# Mutating a minibinder against the flagellar export chaperone FliS

Target, FliS from Periweissella: MMNYQQTNQSYLKNQVMSASPAQLISMLMAGAIKNVKLAQKAIEAEDKPKTHAKILLAQDIILELKYAVNQDVEGSVGPELINLYDYMYEQLVQANINNDSAKLAEVDTLMTDLLVTWKQLEG

Starting binder, 76 residues: MSDEEFERRYAAYVELIDEVVERADARYGDDPEAAETRILIALSRLAQIFRRALENGDPDLDPEEIAALLRWLRGD

In silico complex, binder last:
């Protein structure tokens, strides 16, 4: 009925409201990968402020992923997943300090592998 | 939980979704990736708060968690 209220923000709201808990985790992981890739591009462009900004956004997502483990993930794999998120967070700290694109690429790879695995569990 | 109680919680949840978007847009309106990321994080957290309230039979969404979330969006 009120289609003029549907903007890009309305699209995101609808995605979240219709998402299962597992789909929300996938969306967070994809968002982290996107921001890490933007940081890699910003390093190539020698844009340090943008590099720092995108790293911080990826770190914010990792903190939310950790929160989600504490609320929804149970069993023996929870601590291992937290350790992996902590590792990725620390690599981002070092990448931010040193402008280190190799550490960004490592986080990109780790989160991508995790997302692939997580999507298999969504079903 | 009664239908009236569910409707009240859902209405509160929907209003908070709009406030999340508004606050993120006000702070990050010129940086669409930052706004999108902040909205995604906040809405994910809000969905968990809503689900937890339903599971526990709580009469309201946790006001301390809501306040903390909204402060985080403001940048305080």
């Amino acid at each position: 009925m009120m289609n003029y209220q549907q903007t890009n923000q309305s699209y995101l709201k609808n995605q979240v409201m219709s998402a299962s808990p597992a789909q929300l985790i996938s969306m967070l992981m994809a968002g982290a990968i996107k921001n890490v890739k933007l940081a890699q591009k910003a390093i190539e462009a020698e844009d340090k402020p943008k590099t720092h900004a995108k790293i911080l956004l990826a770190q914010d997502i990792i903190l939310e992923l950790k929160y989600a483990v504490n609320q929804d993930v149970e069993g023996s794999v929870g601590p291992e997943l937290i350790n992996l998120y902590d590792y990725m967070y620390e690599q981002l700290v070092q990448a931010n300090i040193n402008n280190d694109s190799a550490k960004l690429a490592e986080v990109d790879t780790l989160m991508t592998d995790l997302l692939v695995t997580w999507k298999q569990l969504e079903g | 939980m009664s239908d009236e109680e569910f409707e009240r919680r859902y209405a509160a949840y929907v209003e908070l979704i709009d406030e999340v978007v508004e606050r993120a847009d006000a702070r990050y309106g010129d940086d669409p990736e930052a706004a999108e990321t902040r909205i995604l994080i906040a809405l994910s957290r809000l969905a968990q708060i809503f689900r937890r309230a339903l599971e526990n039979g709580d009469p309201d969404l946790d006001p301390e968690e809501i306040a903390a979330l909204l402060r985080w969006l403001r940048g305080d």

The site is almost entirely helical. Binder helix 1 lies against target Gln9, Lys13 and Met17. Helix 2 crosses a nonpolar patch that includes target Met27, Leu28, Leu57 and Ile61, with Lys34 and Lys54 near its beginning and Asp60, Glu64 and Tyr67 farther along.

Nothing here is measured: the structures are computed, and each binding change reflects a model's assessment of the predicted interface. Each variant is built on, and compared with, the best design so far, called the incumbent.

## Variant 1

Ile17→Ala + Thr37→Ile leaves predicted affinity about unchanged, so the starting design stays. In helix 1, Ala17 still reaches target Lys13 and Met17, and binder Tyr13 and Val14 now meet Met17 too. In helix 2, Ile37 keeps threonine's packing on target Leu57 and Ile61 but cannot hydrogen-bond to Asn35. Salt bridges to target Lys34 and Lys54 also disappear, so gains and losses may cancel.

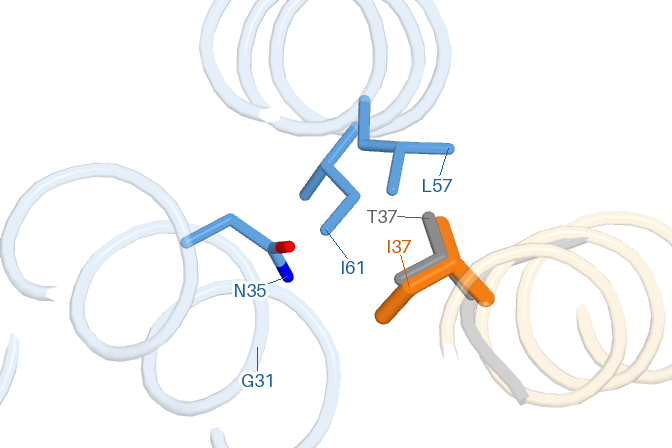
Thr37→Ile beside target Asn35, Leu57 and Ile61, with the old side chain gray, the new one orange and target residues blue. Throughout, dashed lines are the polar contacts of just the one model drawn; the text goes by what most predictions agree on, which may be fewer bonds.

## Variant 2

Leu40→Ile + Ser44→Ala is expected to hurt. Both helix 2 positions still touch target Leu28, but Ile40 trades Met27 for Leu12, and binder Gln48 loses its hydrogen bond to target Glu64. Isoleucine branches closer to the backbone and may fit this patch less well, though the serine change could also be responsible.

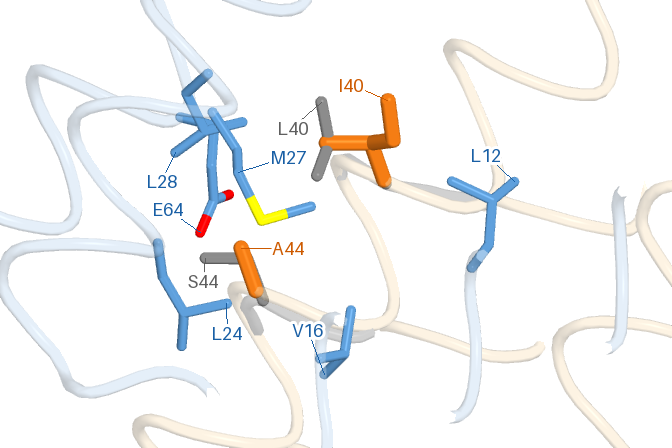
Leu40→Ile and Ser44→Ala near target Leu12, Met27, Leu28 and Glu64.

## Variant 3

With Ala34→Leu + Leu40→Ala, predicted affinity falls sharply. The model cannot place this binder reliably, so its contacts are unknown. Leucine may crowd target Leu57, where Ala34 sits in the incumbent, while Ala40 may leave a gap over target Met27 and Leu28.

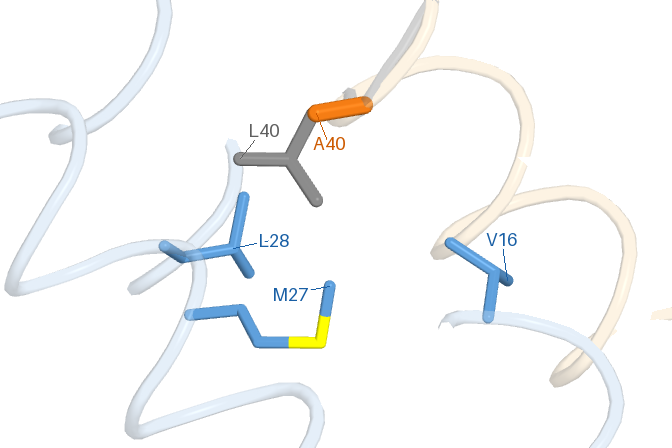
Leu40→Ala overlaid on the incumbent's pose, with target Val16, Met27 and Leu28.

## Variant 4

Asp25→Glu + Glu33→Asp is expected to give a stronger binder and becomes the incumbent. Early in helix 2, Asp33 keeps the contact with target Leu38 and adds a salt bridge to Lys54, perhaps because the shorter chain positions its charge better. In helix 1, Glu25 rests against target Gln9 without aspartate's hydrogen bond, and binder Arg51 leaves target Pro21. The new salt bridge is a plausible explanation, but neither mutation is tested alone.

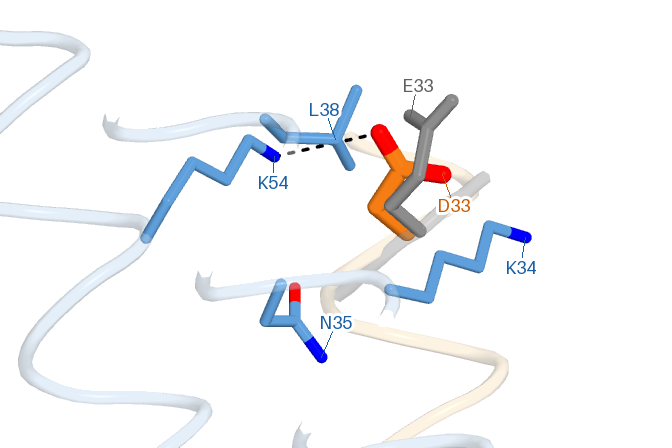
Glu33→Asp among target Lys34, Asn35, Leu38 and Lys54.

## Variant 5

Glu36→Tyr + Ala47→His is expected to hurt badly. Position 36 gives up its salt bridge to target Lys34 and lies against Leu12 instead. His47 packs against target Pro21 and Leu24, where alanine only grazed Leu24, while binder Ser44 shifts from target Leu28 to Glu64. The added rings may disturb how helix 2 sits.

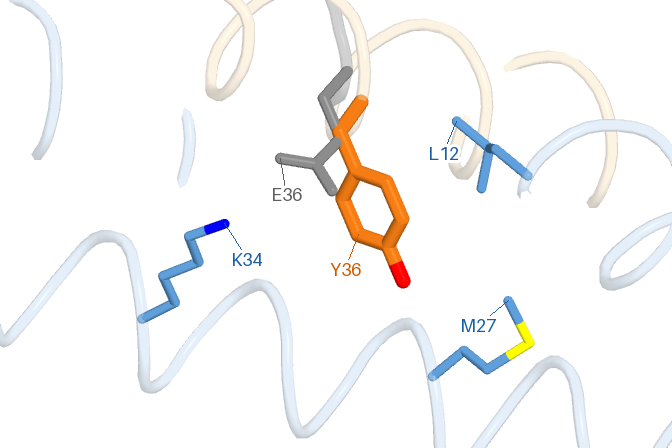
Glu36→Tyr with target Leu12, Met27 and Lys34.

## Variant 6

Asp18→Glu + Gln48→Arg makes little difference to predicted affinity, and the incumbent stands. Glu18 preserves helix 1's salt bridge to target Lys13. Late in helix 2, Arg48 stays against target Tyr67 and Ala68, reaches Gln71, and replaces a hydrogen bond to Glu64 with a salt bridge to Asp72. This may be a roughly even exchange.

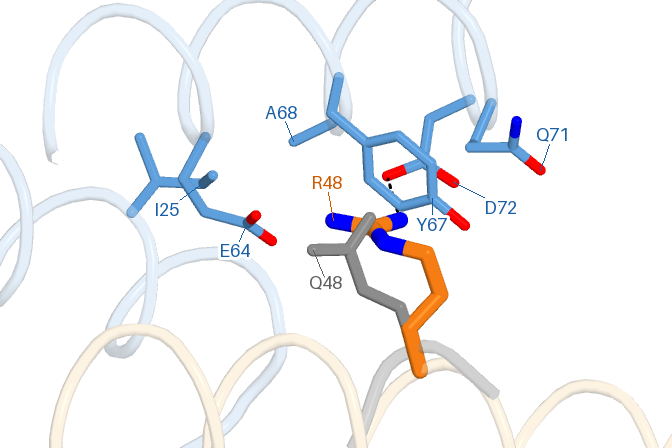
Gln48→Arg near target Glu64, Tyr67, Ala68, Gln71 and Asp72.

## Variant 7

Predicted affinity falls with Val21→Lys + Glu25→His. Valine touched target Lys13 and glutamate touched Gln9, but neither replacement finds a lasting partner. Binder Leu40 and Ser44 also lose target Leu28. A lysine facing target Lys13 may be repelled, loosening helix 1.

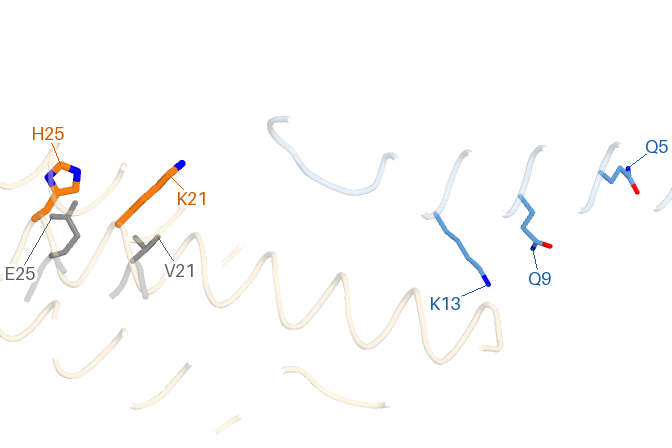
Val21→Lys and Glu25→His opposite target Gln5, Gln9 and Lys13.

## Variant 8

Asp18→Arg + Glu22→Arg + Glu36→Asp + Arg45→Leu is expected to be a much weaker binder. No dependable pose emerges. Arg18 puts a positive charge where aspartate paired with target Lys13, and Leu45 cannot replace arginine's salt bridge to target Glu64. Position 36 shortens the partner of target Lys34, while Glu22 had no stable contact to lose. The lost charge pairing is a likely cause, though no single mutation can be blamed.

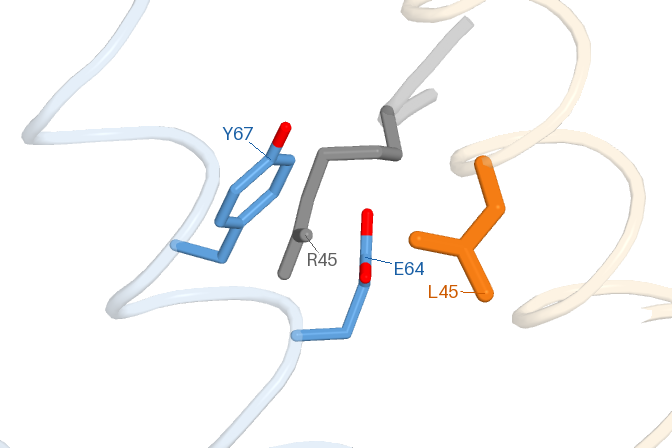
Arg45→Leu beside target Glu64 and Tyr67.

## Variant 9

For Val21→Tyr + Glu36→His, predicted affinity falls steeply. Tyr21 makes more contact than valine, packing on target Gln9 and Lys13 and hydrogen-bonding to their backbone. His36 leaves target Lys34 for Leu12, as tyrosine did in variant 5. A ring may be unwelcome at 36, or Tyr21 may be too bulky despite its contacts.

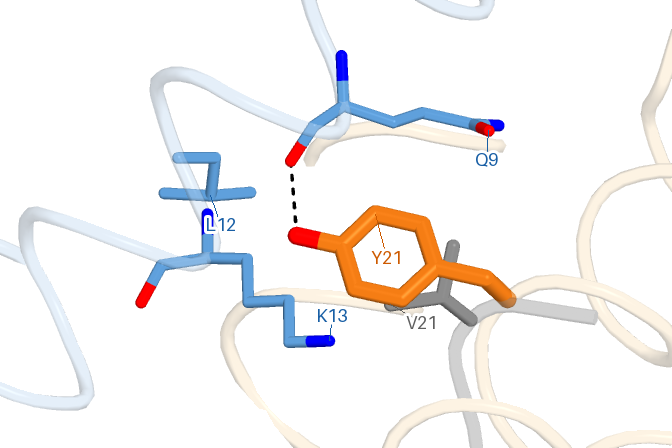
Val21→Tyr against target Gln9, Leu12 and Lys13.

## Variant 10

Thr37→Lys + Ile39→Leu is expected to weaken binding greatly. The predicted arrangement is too uncertain to show contacts. In the incumbent, Thr37 fits among target Asn35, Leu57 and Ile61, and Ile39 touches Leu12. Since isoleucine at 37 appeared tolerable, lysine's length and charge are suspects, though Leu39 may contribute.

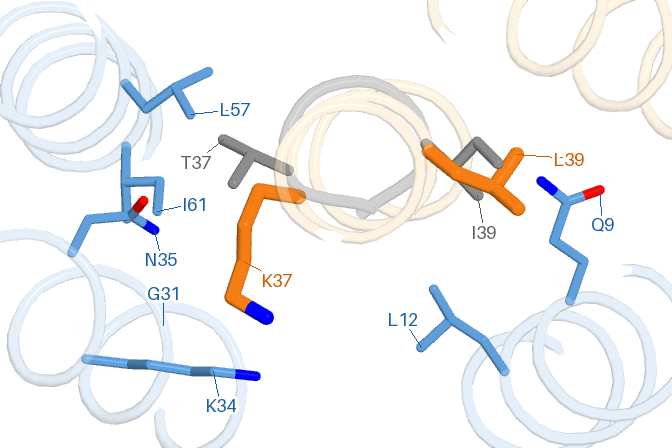
Thr37→Lys and Ile39→Leu near target Leu12, Asn35, Leu57 and Ile61.

## Variant 11

Glu25→Gln + Leu40→Met + Ile41→Ala + Arg45→His brings a large fall in predicted affinity. Gln25 and Met40 keep their predecessors' partners. Ala41, however, loses most of isoleucine's packing against target Asp60, Ile61 and Glu64. His45 holds target Glu64 by hydrogen bonds in place of a salt bridge, and binder Asp33 loses its bridge to target Lys54. Thinner packing and weaker charge pairing could both matter.

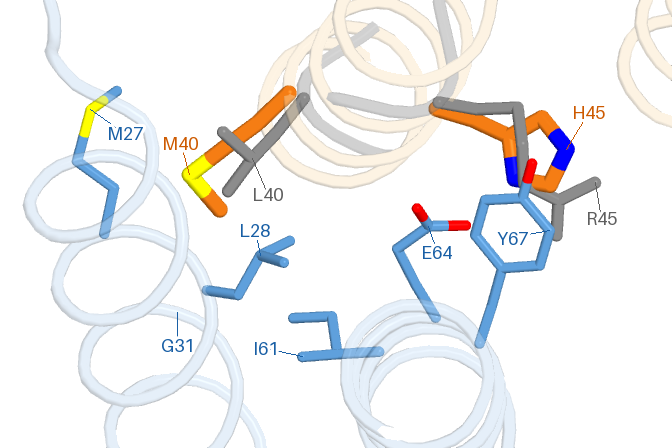
Leu40→Met and Arg45→His with target Met27, Leu28, Glu64 and Tyr67.

## Variant 12

With Val14→Arg + Ile17→Ala + Asp18→Glu + Gln48→Arg, predicted affinity rises, and all four carry forward. Arg14 packs against target Met17, which valine scarcely reached, and binder Tyr10 and Tyr13 join it. Ala17 and Glu18 keep their partners, while Arg48 forms salt bridges to both target Glu64 and Asp72.

Variant 6 had the same mutations at 18 and 48 without a gain, which points to the added pair at 14 and 17. The small alanine may let its neighbors close around target Met17.

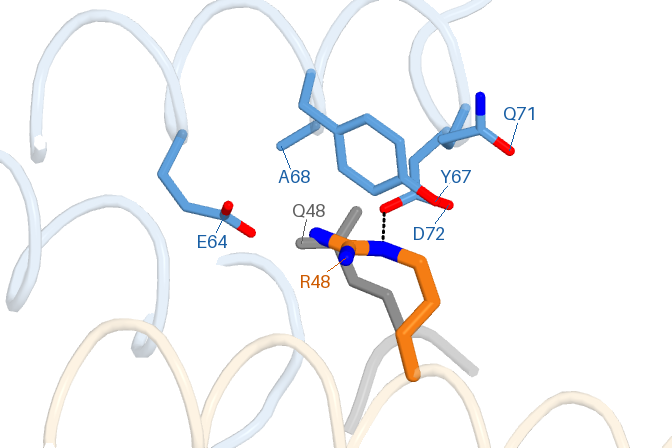
Gln48→Arg with target Glu64, Tyr67, Gln71 and Asp72.

## Variant 13

Arg38→Lys + Arg48→Tyr is expected to help, making this the new incumbent. Lys38 maintains helix 2's salt bridge to target Asp60. Tyr48 gives up arginine's salt bridges and packs against target Tyr67, Ala68 and Val73, while binder Arg45 regains contact with Tyr67. This largely nonpolar corner may suit a ring better than a charge, although the lysine's share is unknown.

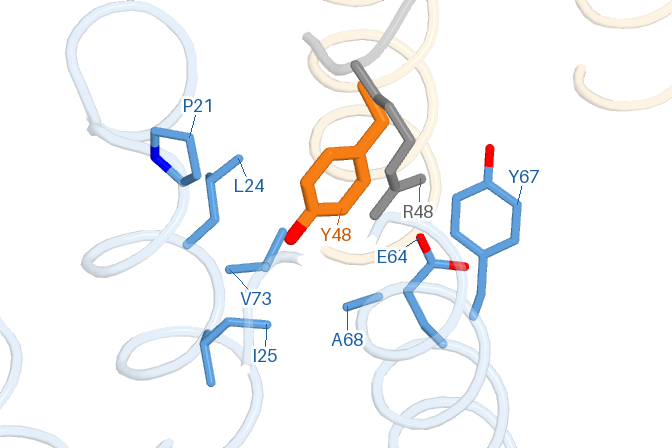
Arg48→Tyr among target Glu64, Tyr67, Ala68 and Val73.

## Variant 14

A far weaker binder is expected from Leu40→Ala + Ser44→Ala + Tyr48→Trp + Arg51→Lys. Ala40 loses target Met27 and only brushes Leu28, which Ala44 still touches. Trp48 exchanges target Val73 for Pro21, and Lys51 retains little of arginine's contact with that proline. As in variant 3, a hollow at position 40 is a plausible cause, so tryptophan cannot be judged separately.

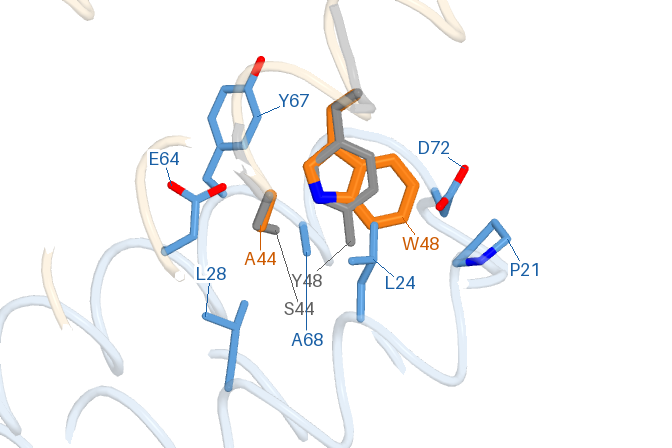
Tyr48→Trp and Ser44→Ala near target Pro21, Leu28, Tyr67 and Ala68.

## Variant 15

Tyr10→Arg + Ser44→Tyr is expected to hurt severely. In helix 1, Arg10 loses tyrosine's hold on target Met17. Tyr44 extends beyond serine's partner, target Leu28, to Leu24, Ile25, Glu64 and Ala68, but binder Arg45 and Tyr48 both lose target Tyr67. The large ring may wedge its neighbors away from the surface.

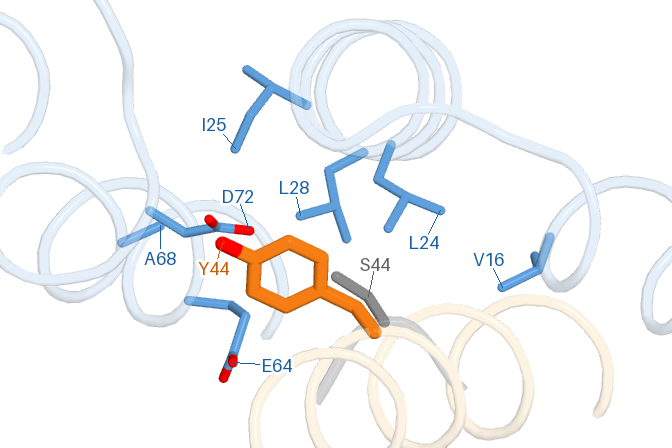
Ser44→Tyr amid target Leu24, Ile25, Leu28, Glu64 and Ala68.

## Variant 16

Predicted affinity falls for Glu36→Tyr + Tyr48→Arg. Tyr36 again swaps target Lys34 for Leu12. Arg48 recovers salt bridges to target Glu64 and Asp72 but loses Val73. The result fits a preference for tyrosine at 48, for no ring at 36, or both.

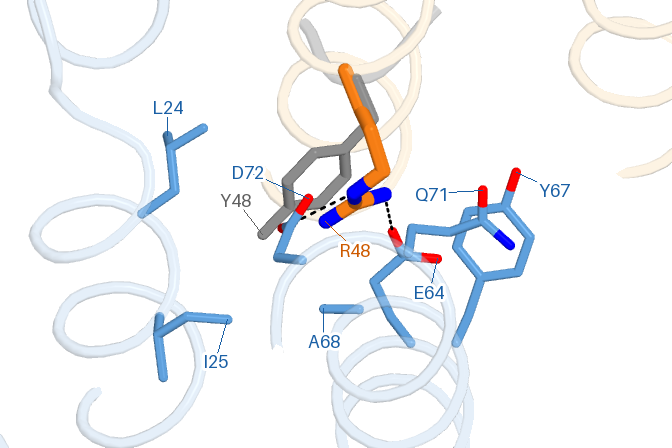
Tyr48→Arg beside target Glu64, Tyr67, Ala68 and Asp72.

## Variant 17

Asp33→Asn + Glu36→Leu is expected to bind about as well as the incumbent, which is kept. Asn33 hydrogen-bonds to target Asn35, giving up Leu38 and salt bridges to Lys34 and Lys54. Leu36 also loses Lys34 and packs against target Gln9 and Leu12. These salt bridges therefore seem replaceable, and their loss alone is unlikely to explain the results with rings at 36.

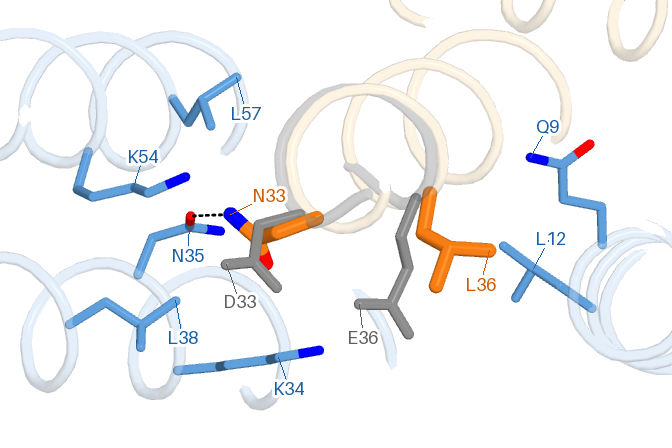
Asp33→Asn and Glu36→Leu near target Gln9, Leu12, Lys34, Asn35 and Lys54.

## Variant 18

Glu18→Tyr + Leu43→Met is expected to be a weaker binder, so the incumbent remains. Tyr18 touches target Lys13 but cannot form glutamate's salt bridge. In helix 2, Met43 keeps leucine's contacts with target Lys13 and Val16 and adds Met17. That addition may not repay the lost charge pair, or the flexible methionine may carry its own cost.

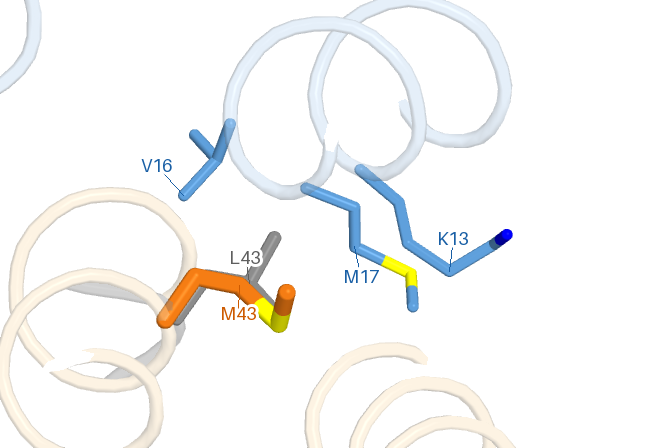
Leu43→Met against target Lys13, Val16 and Met17.

## What the predictions favor

Variant 13 is the best design overall, with a confidently modelled interface and much higher predicted affinity than the start. It carries Val14→Arg + Ile17→Ala + Asp18→Glu + Asp25→Glu + Glu33→Asp + Arg38→Lys + Gln48→Tyr.

Final sequence: MSDEEFERRYAAYRELAEEVVERAEARYGDDPDAAETKILIALSRLAYIFRRALENGDPDLDPEEIAALLRWLRGD

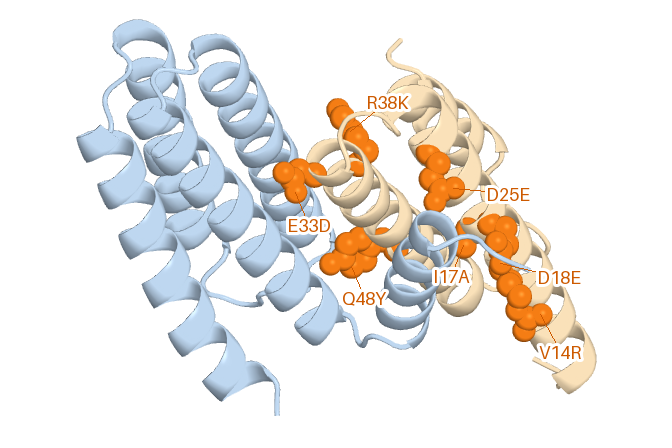
The final complex, with the target pale blue, the binder pale orange and side chains that differ from the start as orange spheres.

Because mutations always come in groups, the preferences for individual positions are inferences. On helix 2, the predictions favor Leu40 over target Met27 and Leu28, Ile41 against target Ile61, small residues at 34 and 44, and an uncharged, compact residue at 37. Arg45 pairs with target Glu64, a positive charge at 38 meets target Asp60, and Tyr48 covers target Tyr67, Ala68 and Val73. Acids at 33 and 36 suit target Lys34 and Lys54, but other contacts can apparently substitute.

On helix 1, they favor Tyr10, Tyr13, Arg14 and a small Ala17 around target Met17, with an acid at 18 and valine at 21 facing target Lys13.

They disfavor shrinking 40 or 41, rings at 36 or 44, lysine at 37, removing the charge at 45, and positive charges facing target Lys13. Added contacts appear to be of little value when bulk displaces the neighboring side chains.